Designing a nanobody against tRNA 2-thiouridine synthesizing protein A

The target is tRNA 2-thiouridine synthesizing protein A from Alphaproteobacteria, or possibly one domain of it. Its site is a mostly helical surface that mixes nonpolar side chains with charged and polar ones. Every structure and every change in binding described here comes from a computer model judging predicted interfaces, and none is measured.

Target sequence: MVEGIRALMDPKSRAGRSDPGSKGDQSIGIYDLRGLNCPLPVLKTRRKLQDLPSGACLWIATSDPLAAIDIPHFCAENGHSLIETITVKEGHRFLIRKG

Starting nanobody sequence: QVQLQESGGGLVQAGGSLRLSCAASGRISSIIYIGWFRQAPGKEREFVAAILWSEGIAKYVDSVKGRFTISRDNSKNTVYLEMNSLKPEDTAVYYCGANVNSVGGTRYTPGPYYWGQGTQVTVSS

Folding the sequences together gives this model.
Amino acid sequence: MVEGIRALMDPKSRAGRSDPGSKGDQSIGIYDLRGLNCPLPVLKTRRKLQDLPSGACLWIATSDPLAAIDIPHFCAENGHSLIETITVKEGHRFLIRKG
Amino acid sequence: QVQLQESGGGLVQAGGSLRLSCAASGRISSIIYIGWFRQAPGKEREFVAAILWSEGIAKYVDSVKGRFTISRDNSKNTVYLEMNSLKPEDTAVYYCGANVNSVGGTRYTPGPYYWGQGTQVTVSS
């Protein structure tokens, strides 16, 4: 277990420092969409991005296998950049930069 | 304007195999993926497997990994679901679904936009 890294990725702790959407050390703020099935991961990602300024970054966590198809196509068709995709045991992590 | 037609359902004993087919017609070039979904009595429709139309990359729900294989025959615009080691809990109506590129803008609508009529798969113990 990477307890120190997990603690740094705690969204509540980071959110209290008012650095939402930043990609530096604050990238540990992950919008957790695990357990949600199509269409919810895309719909919630769209809504979350609407609250961010252009150029801001958002990490999302998903477990739905369809999200691995939907999120990249959503980004492409809506002018967002998919900066990184990480495959993990329970699903995926996506780093999105709002266009 | 994509039409999907399933075939290949039926009754099979537990441990057996079955191959479903989904024939696509119409605006094939707009397809992002074709997938299989299933709905058992009293349950919500659930994702089973999908294949990206251009790349051929497949995704599966965990409960079918190692038992089901989705594939595509480009010459026939047909997607197959080969189901092996079938269990009674695989009993369901299986639907073919396709999602497509957005036609009227930059928006992507998640989930299949076009659906087939469904084919019954029954696995007896």

Residues are numbered sequentially along each chain, without an antibody numbering scheme. The target's site includes the nonpolar Pro39, Val42, Leu43, Pro65, Leu66, Ala68, Ile69 and Phe74, along with Arg46, Asp70, His73 and Glu77. Each trial makes one substitution in the incumbent, the best design so far, and is compared with it.

1. What happens if the binder's Pro110, in CDR3, changes to Ser? The variant comes out far behind in the prediction. Proline rests against the target's Pro39, Val42 and Leu43, while with serine the model cannot settle on how the proteins meet. A small polar side chain is probably a poor partner for this nonpolar patch, and the loop may also miss the stiffness of the ring.

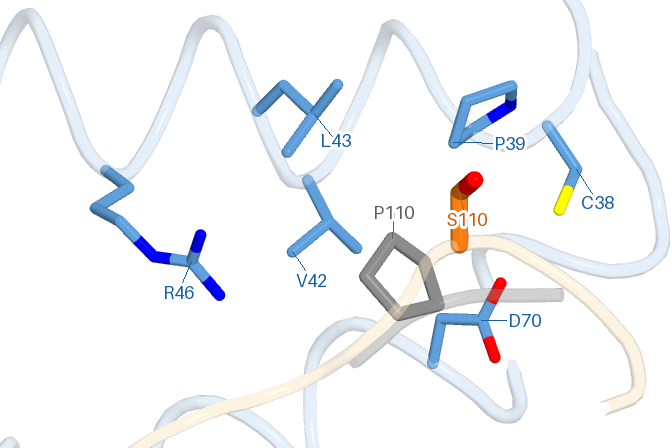
Pro110 to Ser, with the variant laid onto the earlier pose, showing the old side chain in gray, the new one in orange and target residues including Pro39, Val42 and Leu43 in blue. The close-ups each come from a single predicted structure, whose polar contacts are dashed; the text goes by what most predictions agree on, which may be fewer bonds.

2. How does Tyr33 to Met, in CDR1, fare? It falls far behind in the prediction. The tyrosine lies against the target's Leu66 and Ile69, and the methionine variant has no dependable pose. Methionine is hydrophobic too, but a flexible chain may be unable to replace a broad, rigid ring.

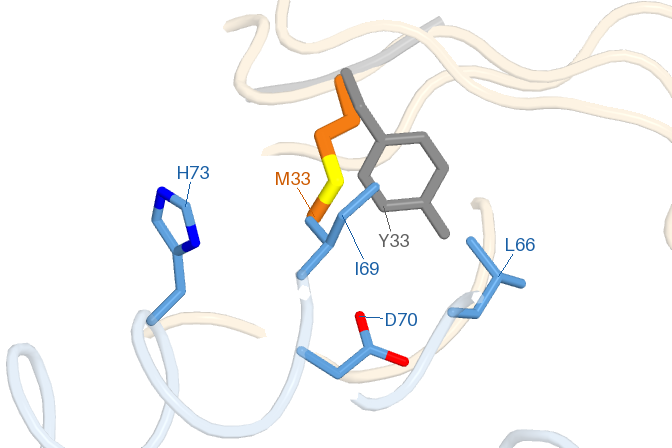
Tyr33 to Met, overlaid on the earlier pose, with the target's Leu66, Ile69, Asp70 and His73.

3. What does the model make of Asn101 to Asp, in CDR3? The prediction puts it behind the incumbent. Asparagine only brushes the target's Glu77, and aspartate keeps no lasting contact. The two are almost the same shape, so the likely cause is repulsion between the new negative charge and the glutamate.

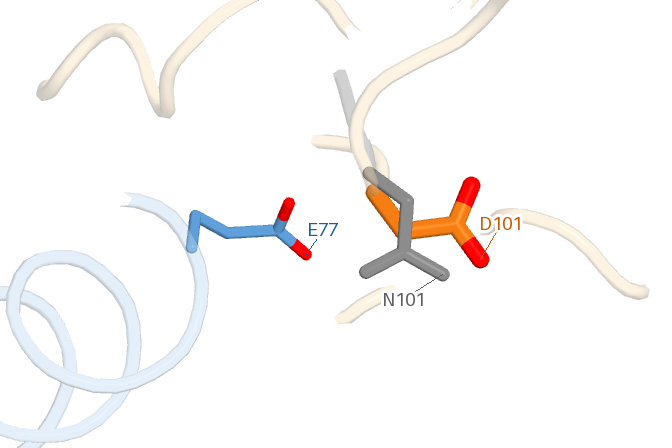
Asn101 to Asp, with the target's Glu77.

4. Where does Leu52 to Val, in CDR2, leave the design? It comes out ahead in the prediction and becomes the incumbent, so Val52 is carried forward. Both side chains sit against the target's Ile69, and the contacts alone do not explain the gain. Valine is shorter and has fewer conformations, so it may supply the same nonpolar contact with less crowding.

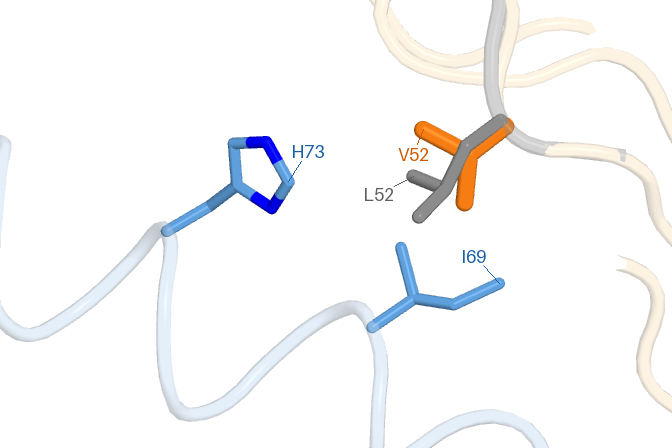
Leu52 to Val, with the target's Ile69 and His73.

5. What follows from Gly111 to Pro, in CDR3? This variant lands far behind in the prediction. The glycine just grazes the target's Cys38 and Asp70, yet with proline there the model finds no convincing complex. Glycine permits backbone angles that proline forbids, so the substitution may distort the loop right beside the binder's Pro110.

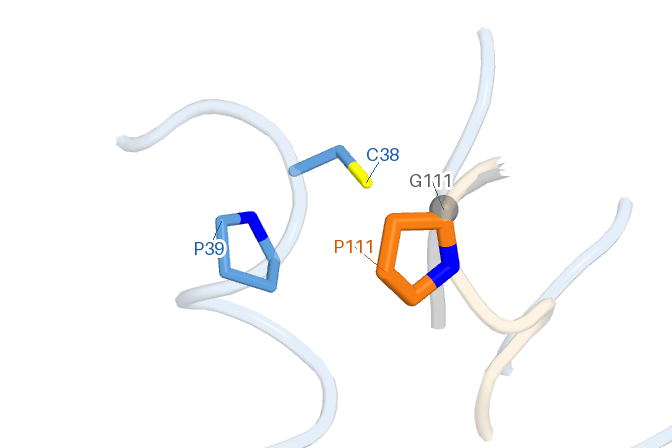
Gly111 to Pro, overlaid on the earlier pose, with the target's Cys38 and Pro39.

6. How does Asn101 to Ile, in CDR3, compare? It comes out about level in the prediction, and the incumbent keeps its asparagine. Either residue makes only glancing contact with the target's Glu77. Since a nonpolar side chain serves about as well as the amide, the setback with aspartate looks more like the cost of a charge than the loss of something asparagine provides.

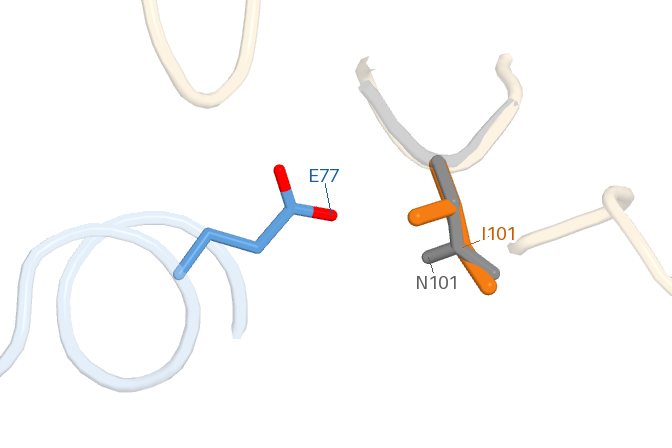
Asn101 to Ile, with the old binder laid onto the new pose and the target's Glu77 drawn.

7. What about Asn99 to Leu, near the start of CDR3? In the prediction it trails far behind. Asparagine has only marginal contact with the target's Asp70, but the leucine variant cannot be placed with confidence. So light a contact does not account for so large a loss. Leucine may sit badly near the carboxylate, or the amide may help hold the loop in shape.

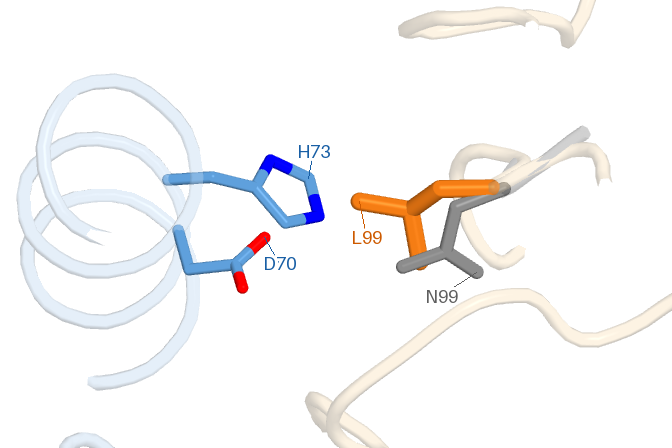
Asn99 to Leu, with the target's Asp70 and His73.

8. What does Tyr33 to Trp do in CDR1? The variant comes out behind in the prediction. Tryptophan keeps the tyrosine's packing against the target's Leu66 and Ile69 and adds a hydrogen bond to Asp70, while the binder's Lys59 gains contact with the target's Pro65. These additions do not explain the loss, though the larger ring may fit with some strain. A design with more contacts is not necessarily a better one.

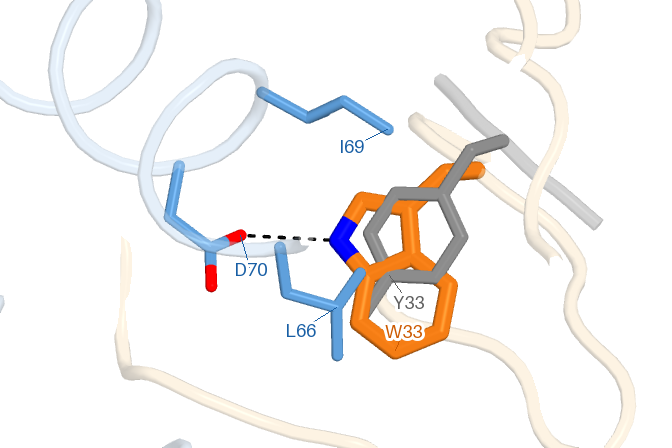
Tyr33 to Trp, with the target's Leu66, Ile69 and Asp70.

9. What is the effect of Lys59 to Asn, in CDR2? It too ends up behind in the prediction. Lysine lies along the target's Ala68 and Ile69, whereas asparagine reaches only Ile69. Lysine has a long hydrocarbon stem below its charged tip, and that stem probably covers nonpolar surface that a short amide leaves bare.

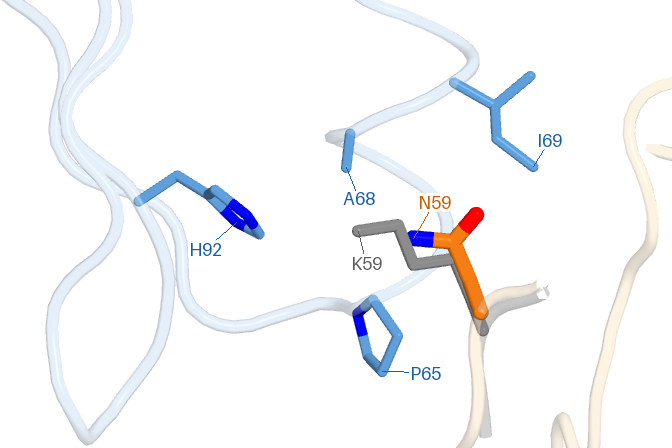
Lys59 to Asn, with the target's Pro65, Ala68, Ile69 and His92.

10. How does the design respond to Tyr108 to Arg, in CDR3? The prediction leaves it far behind. Tyrosine packs against the target's Asp70, His73, Phe74 and Glu77, forms a hydrogen bond with Asp70, and makes a backbone hydrogen bond with Arg46. Arginine holds on to none of these. New hydrogen bonds form from the binder's Asn99, Asn101 and Ser102 to the target's Asp70, His73 and Glu77 respectively, but they apparently cannot make up for the ring. Nearby acids do not guarantee that a positive charge will help.

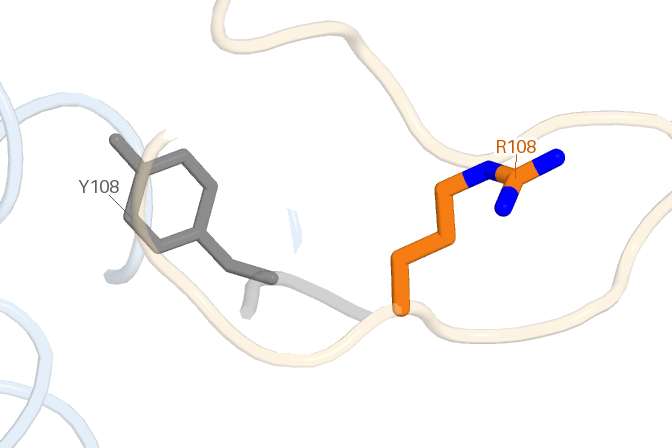
Tyr108 to Arg, with the old binder laid onto the new pose and no target residue near enough to draw.

11. And Ser102 to Arg, also in CDR3? This one comes out ahead in the prediction, and the new incumbent carries both Val52 and Arg102. Serine is hydrogen-bonded to the target's Glu77 in the starting design, but only skims it by the time of this trial. Arginine makes no persistent contact at all, so the contacts leave the gain unexplained. A loose attraction to the glutamate is possible, as is an effect on the loop's shape.

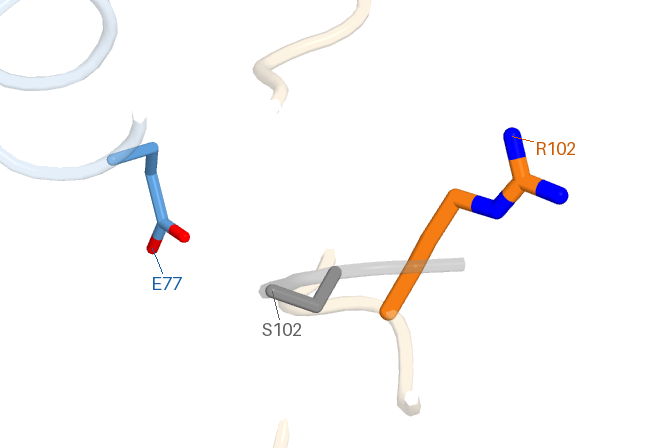
Ser102 to Arg, with the target's Glu77.

12. What comes of Ile32 to Leu, in CDR1? It finishes behind the incumbent in the prediction. Both isomers lean on the target's His73, so no lost contact accounts for the difference. Isoleucine branches closer to the backbone, which may suit the space beside the histidine or steady the loop.

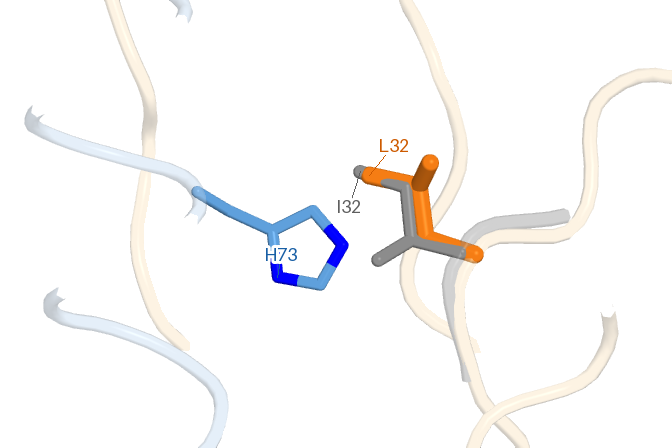
Ile32 to Leu, with the target's His73.

13. How does Thr106 to Asp, in CDR3, turn out? The two designs are roughly even in the prediction, and threonine stays. Neither side chain has a regular partner on the target. A negative charge seems to cost little here, unlike at position 101, presumably because it stays clear of the target's acids.

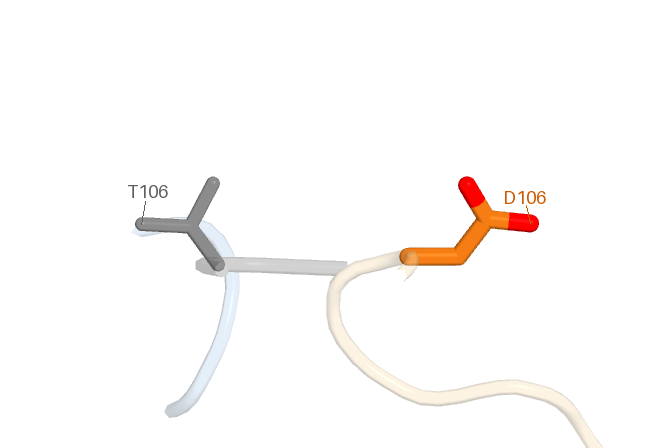
Thr106 to Asp, with the old binder laid onto the new pose and no target residue within drawing range.

14. What happens with Ile32 to Phe, in CDR1? It comes out far behind in the prediction. Phenylalanine keeps the contact with the target's His73 and extends to Ile69, and the binder's Asn101 gains a hydrogen bond to His73. However, the backbone hydrogen bond between the binder's Tyr108 and the target's Arg46 disappears. The bulky ring may shift the binder enough to disturb CDR3. Together with the leucine result, this suggests that shape matters here beyond hydrophobicity.

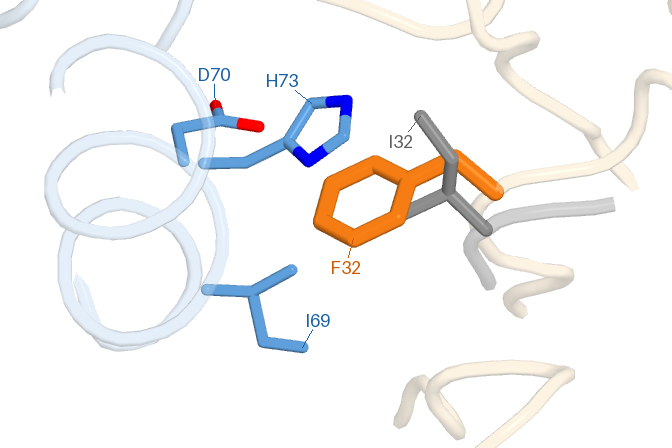
Ile32 to Phe, with the target's Ile69, Asp70 and His73.

15. Where does Tyr108 to Asn, in CDR3, stand? It sits far behind in the prediction. The tyrosine's hydrogen bonds and its packing from the target's Asp70 to Glu77 give way to faint contact with Arg46 and Glu77. Neither a short amide nor a long cation replaces it, which points to the value of an aromatic ring tipped with a hydroxyl.

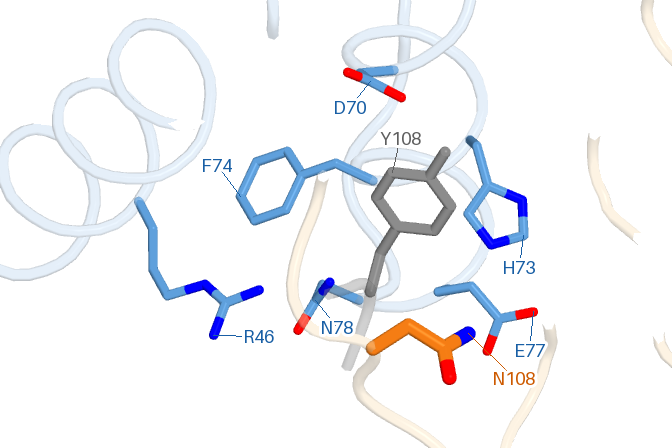
Tyr108 to Asn, with the target's Arg46, Asp70, His73, Phe74, Glu77 and Asn78.

16. What does Tyr33 to His bring in CDR1? The variant drops far behind in the prediction, and the incumbent stands. Where tyrosine covers the target's Leu66 and Ile69, histidine leaves the model without a reliable pose. Its ring is smaller and more polar. Of the three replacements only tryptophan preserves the pose, so the position appears to need a large aromatic ring, with tyrosine the best fit tried.

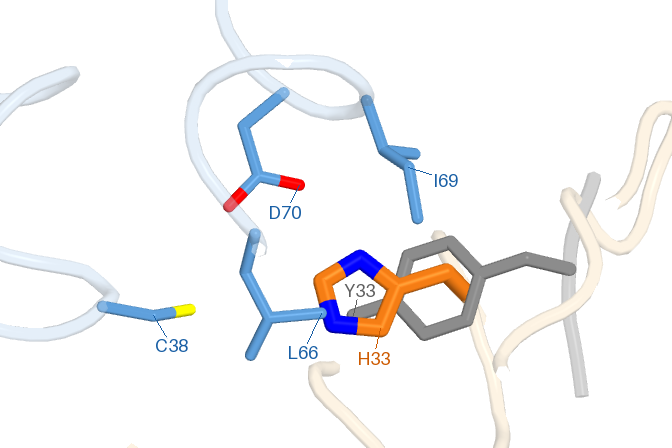
Tyr33 to His, overlaid on the earlier pose, with the target's Cys38, Leu66, Ile69 and Asp70.

The best design overall combines Leu52 to Val with Ser102 to Arg. It comes out far ahead of the starting nanobody in the prediction, and its interface is modelled with confidence.

Final nanobody sequence: QVQLQESGGGLVQAGGSLRLSCAASGRISSIIYIGWFRQAPGKEREFVAAIVWSEGIAKYVDSVKGRFTISRDNSKNTVYLEMNSLKPEDTAVYYCGANVNRVGGTRYTPGPYYWGQGTQVTVSS

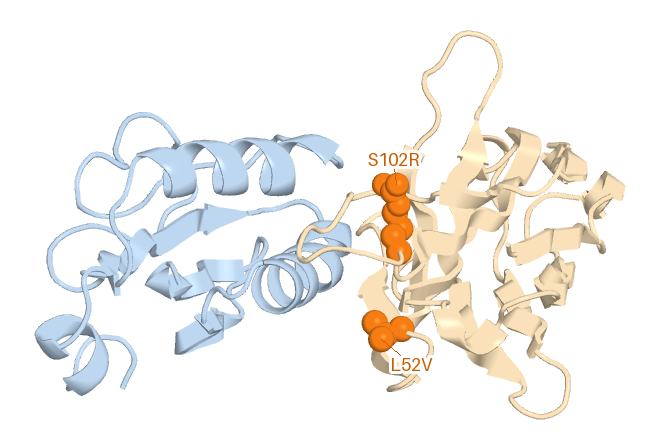
The whole final complex, with the target in pale blue, the binder in pale orange and the side chains that differ from the start as orange spheres.

What does this target want from a binder? The predictions favor tyrosine at binder position 108, packing along the target's Asp70, His73, Phe74 and Glu77 and hydrogen-bonding to Asp70 and Arg46. They favor another tyrosine at 33 over the target's Leu66 and Ile69, and proline at 110 against its Pro39, Val42 and Leu43. Around these they prefer a compact valine at 52 on Ile69, isoleucine at 32 on His73, and the long lysine at 59 across Pro65, Ala68 and Ile69. The binder's framework residues Phe37 and Phe47 also pack on the target's Leu66, though no trial tests them.

Within CDR3, the predictions favor keeping Asn99 and Gly111 despite their light contacts, and they prefer arginine to serine at 102 for reasons that remain uncertain. Position 101 tolerates isoleucine and position 106 tolerates aspartate. The predictions argue against a negative charge at 101 near the target's Glu77, extra bulk at 32 or 33, and giving up the rings at 33, 108 or 110, even in exchange for new hydrogen bonds.